Interviewer: What surface does this antibody Fv cover on its target, an HTH marR-type domain-containing protein?

Designer: It spans helices, strands and loops. VH mainly covers a basic patch where a helix runs into a loop, while VL covers the acidic start of another helix and a nearby strand. Every structure here, and every gain, loss or neutral effect, is a computational estimate rather than a measurement.

Interviewer: The target sequence is: MENLSIHEIVERYIQLTHEVWKRGEALIRDEIGEVLTNDQHYLLRYIYRQKRCTPTELAAAFSVQKSAITAIINRLVEKNLIKRTQDVDDRRVIYLTLTDQGEILYEQTEAKIFKLVESIITKFNQQEIESFLKMYGKLAEILKETQ

The starting design is: VH: DVQLQESGPSLVKPSQTLSLTCSVTGDSLRILGVSWIRKFPGNRLEYMGYVHLNKFSEYNPSLKSRISITRDTSKNQYYLDLNSVTTEDTATYYCANDRHDYWGQGTLVTVSA VL: DIVLTQSPATLSVTPGNSVSLSCRASQSVNNEFHWYQQKSHESPRLLIKAANYLMSGIPSRFSGSGSGTDFTLSINSVETEDFGMYFCQQSDLEPYTFGGGTKLEIK

Structure prediction before any mutation:
Amino acid sequence: MENLSIHEIVERYIQLTHEVWKRGEALIRDEIGEVLTNDQHYLLRYIYRQKRCTPTELAAAFSVQKSAITAIINRLVEKNLIKRTQDVDDRRVIYLTLTDQGEILYEQTEAKIFKLVESIITKFNQQEIESFLKMYGKLAEILKETQ
Amino acid sequence: DVQLQESGPSLVKPSQTLSLTCSVTGDSLRILGVSWIRKFPGNRLEYMGYVHLNKFSEYNPSLKSRISITRDTSKNQYYLDLNSVTTEDTATYYCANDRHDYWGQGTLVTVSA
Amino acid sequence: DIVLTQSPATLSVTPGNSVSLSCRASQSVNNEFHWYQQKSHESPRLLIKAANYLMSGIPSRFSGSGSGTDFTLSINSVETEDFGMYFCQQSDLEPYTFGGGTKLEIK
Repeated sequence: MENLSIHEIVERYIQLTHEVWKRGEALIRDEIGEVLTNDQHYLLRYIYRQKRCTPTELAAAFSVQKSAITAIINRLVEKNLIKRTQDVDDRRVIYLTLTDQGEILYEQTEAKIFKLVESIITKFNQQEIESFLKMYGKLAEILKETQ
Repeated sequence: DVQLQESGPSLVKPSQTLSLTCSVTGDSLRILGVSWIRKFPGNRLEYMGYVHLNKFSEYNPSLKSRISITRDTSKNQYYLDLNSVTTEDTATYYCANDRHDYWGQGTLVTVSA
Repeated sequence: DIVLTQSPATLSVTPGNSVSLSCRASQSVNNEFHWYQQKSHESPRLLIKAANYLMSGIPSRFSGSGSGTDFTLSINSVETEDFGMYFCQQSDLEPYTFGGGTKLEIK
């Protein structure tokens, strides 16, 4: 293995990041794109995992303006995949939760994505994937601290 | 798959606190929260409340003044505390996951002097 | 609280015949609606979600129908393993509530 200059490291990082993201997005779109966009799937996933959340919390979690997240929310409500629920103690607070139909659809699409990711991850041995997750986790933390 | 199991006393005296544990084994990553449901003599079911991994909790208003549902993620355990019990709290107590597709076997708790 | 009224309270049936169990909500529940089976000495088992979505592993002789306030669980050609209690549940408005149950028993 050659010692790479910082310039070469940065160039490889940028190119690999773009290629991995672009190819990963296309693979997910091929699996679920007939029923959900990638954005819709990840928004359903977030609500599914949080049980409930506000539009403001979604905007923060996805690092987007509230107006952009509201458009996606409205489409999912129209599809009867999520619903608005008033808080019991403060009726001015509106929470988003998945409908039964939204839960069913999310679970179906998540199962497809899980199998896809599994088929990729199992091409690595245990040590390789543990090292990758450790380094990828370190990168995620560095990015979070730089924001 | 996932398995849930209730544990705790089968007999509690009036005015005491009923404390139950729900232990999660197997693929615990599929469990995002736990609900407690009880079945009274006569087959009436009551949703008691819920706690999520993110510590959000919600309680049936009829129990709100005396119920606490908590969790310890390091032990994969969820807890029900019901204060100031009466004989009317005699029931079979179940824990279930947030989607109610996995249930524990249930534990009969009798409240009697 | 949303009240769910199940009828009949008891339904006697000869195996092989078909039955329908009714559940009515005091207000619309927007098809946020479940059916459970509970056999003697067992925990409840989720049969149907979203009023009509049959859960994995549940026999196809079970089906759900209805919307809004009136819901029906149908069992086509009842088998001996189907006897027990059936409960409806709404998940539209907290607190979530259950119906009083229908006992399905052998005639």

Numbering is sequential along each chain, with binder residues marked VH or VL. We begin with VL E32D. The glutamate forms a salt bridge with target K83, rests against T99 and D100, and hydrogen-bonds to the D100 backbone. Would the mutation help or hurt?

Designer: Help, by prediction, so this becomes the working design. Aspartate keeps those contacts, and hydrogen bonds appear from VL N31, S91 and D92 to target N80, D100 and K83, respectively. The shorter side chain may let its neighbours settle closer.

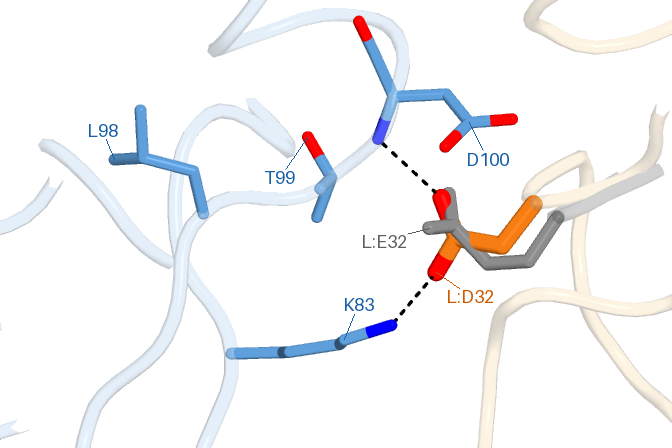
VL E32D beside target K83, T99 and D100, with the old side chain gray, the new one orange and target residues blue. Only one of the repeated predictions is pictured each time, with dashes for its possible hydrogen bonds; a bond that most other predictions lack is treated as absent in the text.

Interviewer: VL S91 hydrogen-bonds to target D100 and, through its backbone, K83; VL L93 has no stable contact. Does the VL S91V, L93R variant show enhanced affinity?

Designer: Yes, predicted affinity is enhanced, and both mutations are kept. Valine retains only the backbone bond, arginine makes no lasting contact, and VL D32 stops packing against target D100. These contacts don't explain the gain.

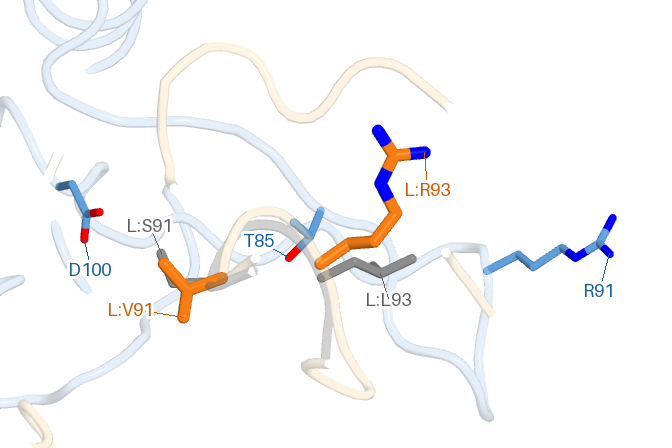
VL S91V and L93R with target T85, R91 and D100.

Interviewer: Next come VH L32Y, K55R and E58I with VL N31T. The leucine lies against target Y48 and R49, the lysine has no regular partner, the glutamate pairs with target R52, and the asparagine bonds to target N80. True or false: these favor binding.

Designer: True, as modelled, and all are carried forward. VH R55 hydrogen-bonds to target Q50 and the Q50 and R52 backbones, and forms a salt bridge with E57. The tyrosine and isoleucine keep their predecessors' packing, though the R52 salt bridge goes, and VL T31 bonds to target Q101. Arginine's broad, hydrogen-donating tip plausibly helps, but no mutation is tested alone.

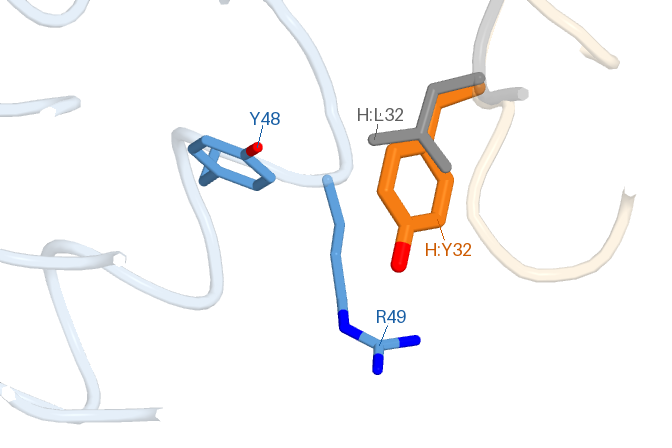
VH L32Y with target Y48 and R49.

Interviewer: VH Y50 leans on target K51, and the VL F33 backbone bonds to target D100. Quick check on VH Y50I plus VL F33L: gain, loss, or wash?

Designer: A predicted loss, so the working design stays. Isoleucine loses target K51, leucine only grazes D100, and VH R55 lets go of target Q50. Either mutation could be responsible.

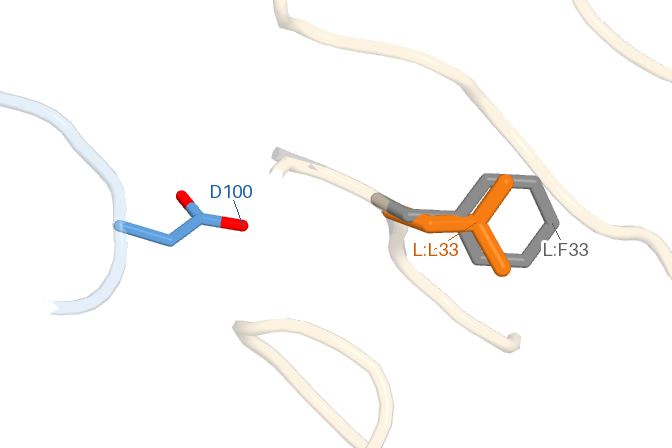
VL F33L with target D100.

Interviewer: Would VH Y50I alone, replacing that ring against target K51, help or hurt?

Designer: Hurt, the prediction says, so it is dropped. Isoleucine again misses target K51 and VH R55 releases target Q50, despite new contacts from VH H52 and R99. The ring probably gives the lysine's long chain a surface that isoleucine cannot supply.

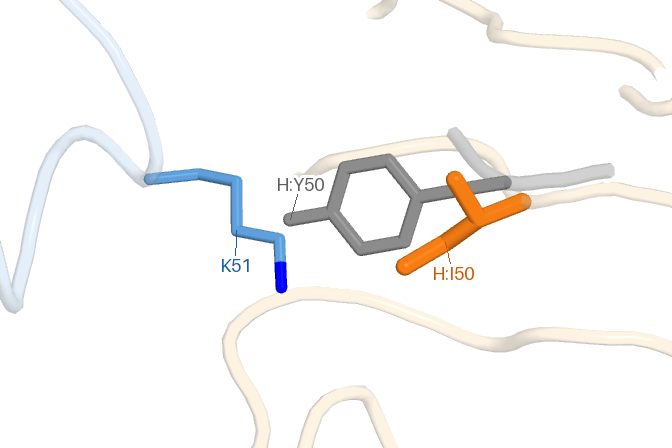
VH Y50I with target K51.

Interviewer: Now take VH R55I and I58L with VL Y53D and D92N. The arginine holds target Q50, R52 and E57; the others meet target R52, I104 and K83, respectively. Is affinity enhanced?

Designer: No, predicted affinity is greatly diminished, and we keep none. No reliable binding position emerges, so I can only infer that removing salt bridges and placing a charge beside hydrophobic target I104 is costly.

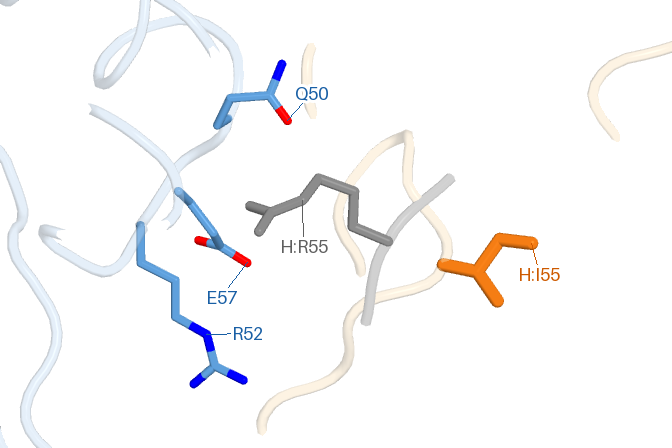
VH R55I, overlaid on the earlier design's pose, with target Q50, R52 and E57.

Interviewer: Framework residue VL K49 lies against target D100, E103 and I104, forming a salt bridge with E103. True or false: VL K49Y would favor binding.

Designer: False; it is predicted to disfavor binding strongly, so lysine stays. Tyrosine keeps the packing and hydrogen-bonds to target D100 and E103, but the salt bridge disappears. VH D98 also loses target K51, and VH R99 loses target Y48. This acidic patch seems to need the positive charge, and the ring may disturb CDR-H3.

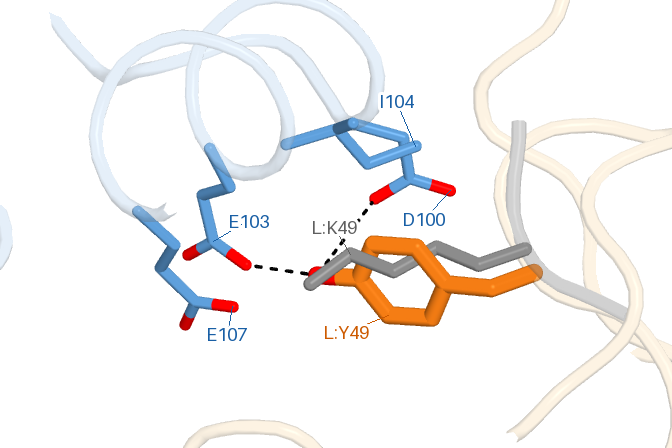
VL K49Y with target D100, E103, I104 and E107.

Interviewer: Consider VH Y50A and D98S with VL T31G and E94V. The old residues contact target K51 from both VH positions, and Q101 and V88 from VL. Gain, loss, or wash?

Designer: A large computed loss, and the set is discarded. Alanine leaves target K51, serine and glycine lose their predecessors' hydrogen bonds, and valine still meets target V88. VH R55 also loses target Q50. Shrinking several side chains likely removes support, though I can't apportion the blame.

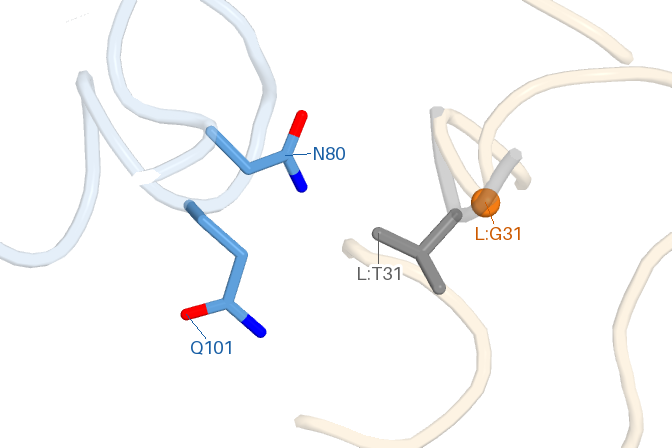
VL T31G with target N80 and Q101.

Interviewer: VH Y50 supports target K51, while VL D32 contacts target K83, T99 and the D100 backbone. Would VH Y50R with VL D32E help or hurt?

Designer: Hurt badly, by prediction, so neither is adopted. Arginine finds no steady partner, and VH H52 loses target R49 and Q50. Glutamate keeps aspartate's contacts and adds packing against target D100. A positive charge near target K51 may be unwelcome, and the pair also reverses the first round's gain.

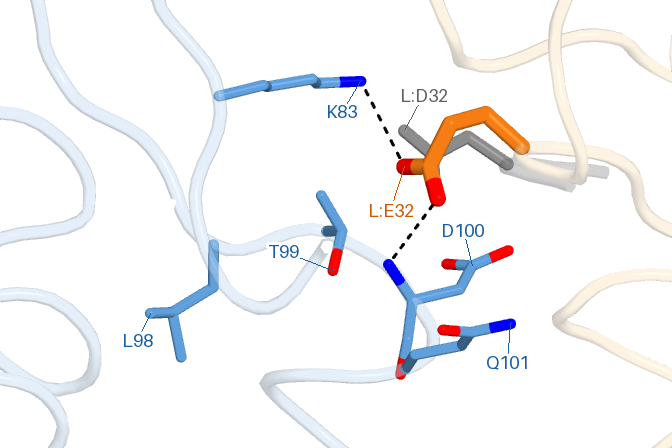
VL D32E with target K83, T99, D100 and Q101.

Interviewer: What about VH Y59W with VL H34N, A50G and Y53W? The VH tyrosine skims target V88, the histidine and alanine bond to target D100, and the VL tyrosine covers target I104. Is affinity enhanced over the working design?

Designer: No, it is diminished in the model, so we leave these out. VL W53 spreads across target I104 and Q108, but VH W59 has no stable contact. Asparagine loses the bond to target D100, and glycine keeps its backbone bond without the packing. A looser fit around D100 may outweigh the larger ring.

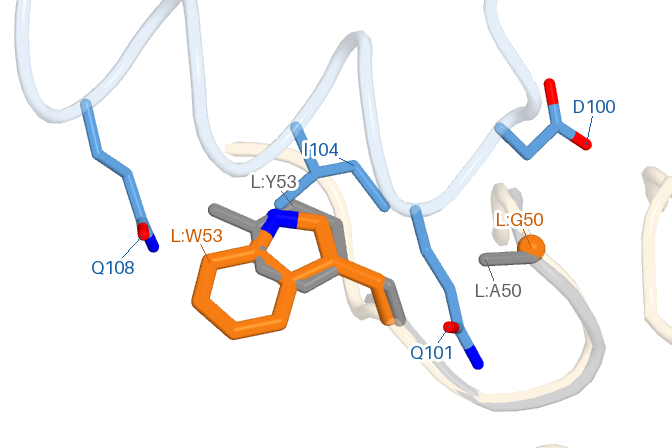
VL A50G and Y53W with target D100, Q101, I104 and Q108.

Interviewer: VH H52 bonds to the target R49 backbone and touches Q50; VL D32 still pairs with target K83. True or false: VH H52M with VL D32E would favor binding.

Designer: False; binding is expected to weaken, so the working design stands. Methionine rests against target K51 instead, VH R55 loses target Q50, and glutamate behaves as before. Methionine cannot replace histidine's hydrogen-donating ring, which may matter, but the longer acid could contribute too.

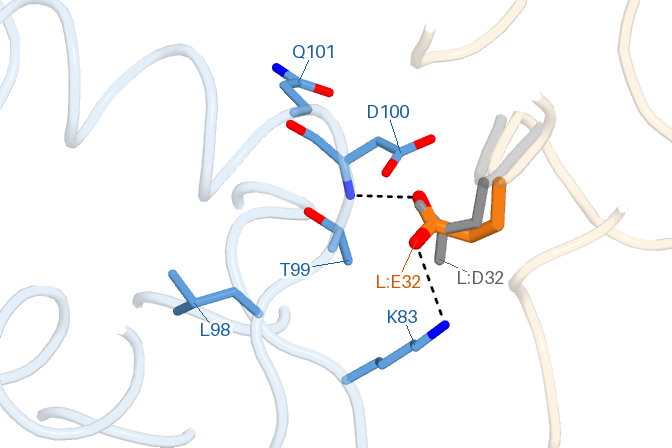
VL D32E among target K83, L98, T99, D100 and Q101.

Interviewer: VL V91 bonds to target K83 through its own backbone. Quick check on VL V91T: gain, loss, or wash?

Designer: A predicted wash, so valine stays. Threonine preserves that bond and adds one to target D100, while VL Y53 bonds to target Q108. A hydroxyl here seems optional, perhaps because bonding to the target merely replaces bonding to water.

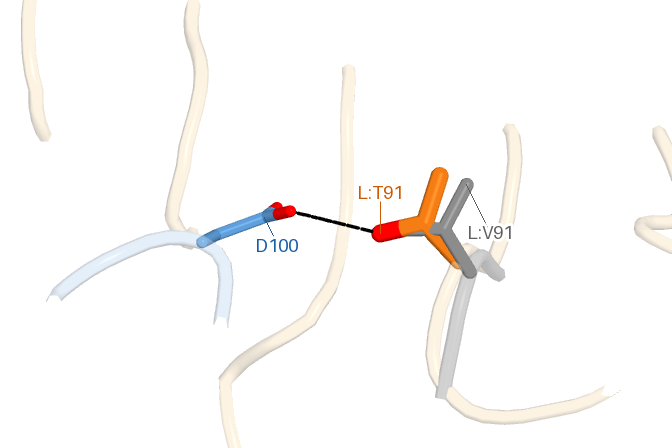
VL V91T with target D100.

Interviewer: VL A50 nestles against target D100 with a backbone hydrogen bond, and VL D92 forms a salt bridge with target K83. Would VL A50E plus D92Y help or hurt?

Designer: Hurt severely, as computed, and both are rejected. The placement is too uncertain to read contacts. Plausibly, glutamate crowds and repels the acidic patch while tyrosine gives up a useful charge pair.

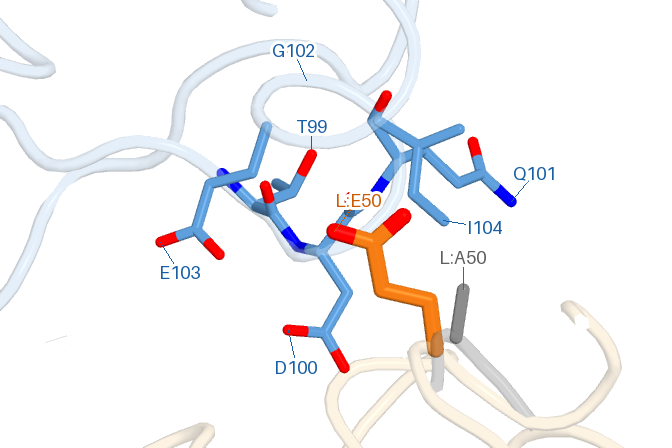
VL A50E, overlaid on the earlier design's pose, with target T99 through I104.

Interviewer: Try VH I58N with VL H34Y, K49Y and Y53L. The current residues' partners include target R52, D100, E103 and I104, respectively. Does this variant show enhanced affinity?

Designer: No, predicted affinity falls sharply, and nothing carries forward. There is no trustworthy bound arrangement. VL K49Y is already unfavorable alone, and another tyrosine near target D100 may add crowding.

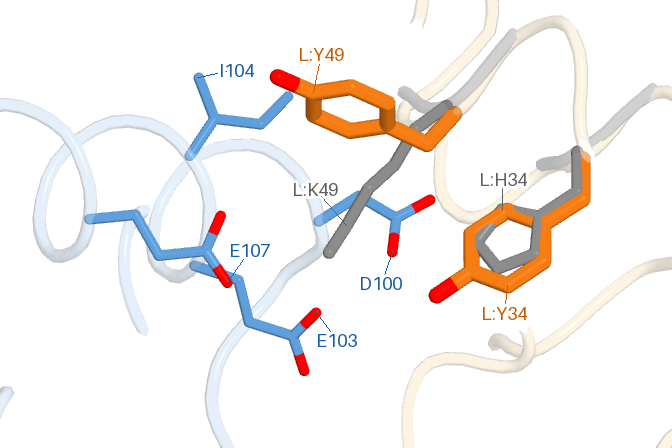
VL K49Y and H34Y, overlaid on the earlier design's pose, with target D100, E103, I104 and E107.

Interviewer: Now VH F56V, I58R and R99I come with VL D32E. The phenylalanine meets target K51 and R52, the isoleucine R52, the arginine Y48 and E103, and the aspartate K83, T99 and D100. True or false: these favor binding.

Designer: False; the prediction is far worse, so the working design is unchanged. The model cannot settle on a complex. Possible causes include losing the salt bridge to target E103, removing aromatic packing, and putting arginine beside target R52.

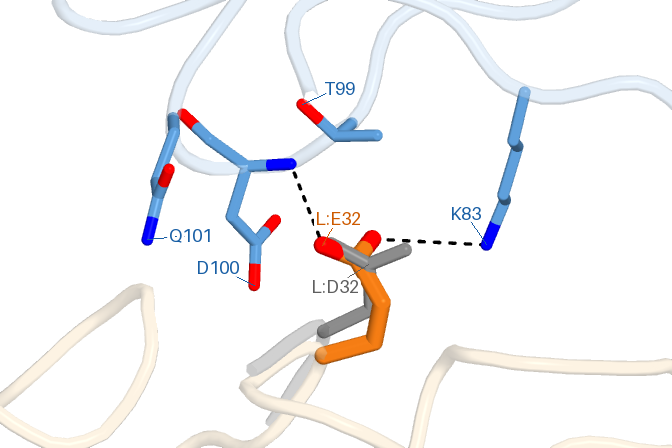
VL D32E with target K83, T99, D100 and Q101.

Interviewer: And VH R99K with VL D32G, Y53I and Y96E? The arginine bonds to the target Y48 backbone and pairs with E103. The aspartate pairs with target K83, and the tyrosines cover target I104 and brush K51, respectively. Gain, loss, or wash?

Designer: A large predicted loss, again without a dependable structure, so these are dropped. Lysine keeps the charge but may not bridge arginine's partners, and glycine cannot form a salt bridge. The individual effects remain unresolved.

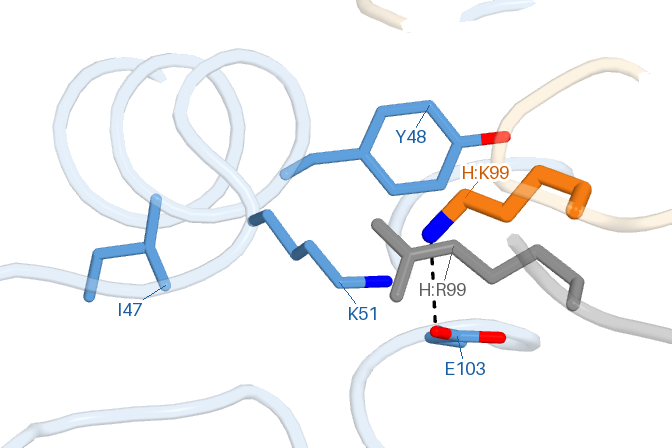
VH R99K with target I47, Y48, K51 and E103.

Interviewer: Which design comes out best overall?

Designer: The working design from round three, carrying VH L32Y, K55R and E58I with VL N31T, E32D, S91V and L93R. It is predicted to bind far better than the start, with a confidently modelled interface.

Its sequence is: VH: DVQLQESGPSLVKPSQTLSLTCSVTGDSLRIYGVSWIRKFPGNRLEYMGYVHLNRFSIYNPSLKSRISITRDTSKNQYYLDLNSVTTEDTATYYCANDRHDYWGQGTLVTVSA VL: DIVLTQSPATLSVTPGNSVSLSCRASQSVNTDFHWYQQKSHESPRLLIKAANYLMSGIPSRFSGSGSGTDFTLSINSVETEDFGMYFCQQVDREPYTFGGGTKLEIK

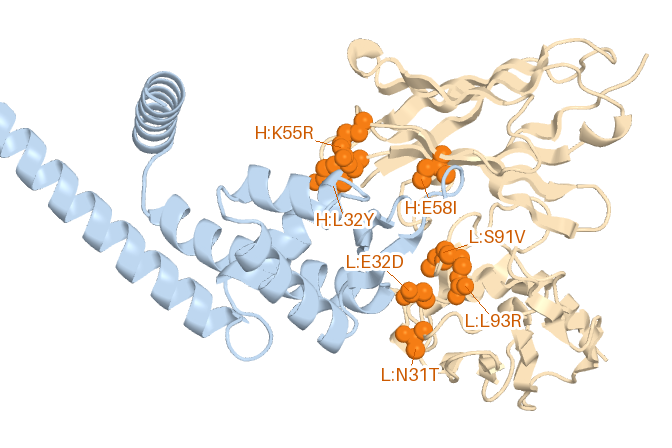
The whole final complex, with the target pale blue, the binder pale orange and side chains that differ from the start as orange spheres.

Interviewer: So what does this target want from a binder?

Designer: The predictions favor matched charges with close packing. Single mutations give the clearest evidence: lysine at VL 49 for target E103, the shorter acid at VL 32 for target K83, and tyrosine at VH 50 against target K51. VL 91 accepts valine or threonine.

Combined mutations suggest, less certainly, keeping VH R55 and R99, which join salt bridges to backbone hydrogen bonds, and VL D92 opposite target K83. They also favor hydrogen-bonding histidines at VH 52 and VL 34, small VL A50 against target D100, and rings at VH 56 and VL 53.

The predictions argue against acids beside target D100 or I104 at VL 50 and 53, arginines facing target K51 or R52 at VH 50 and 58, and trading the VL 49 salt bridge for extra hydrogen bonds.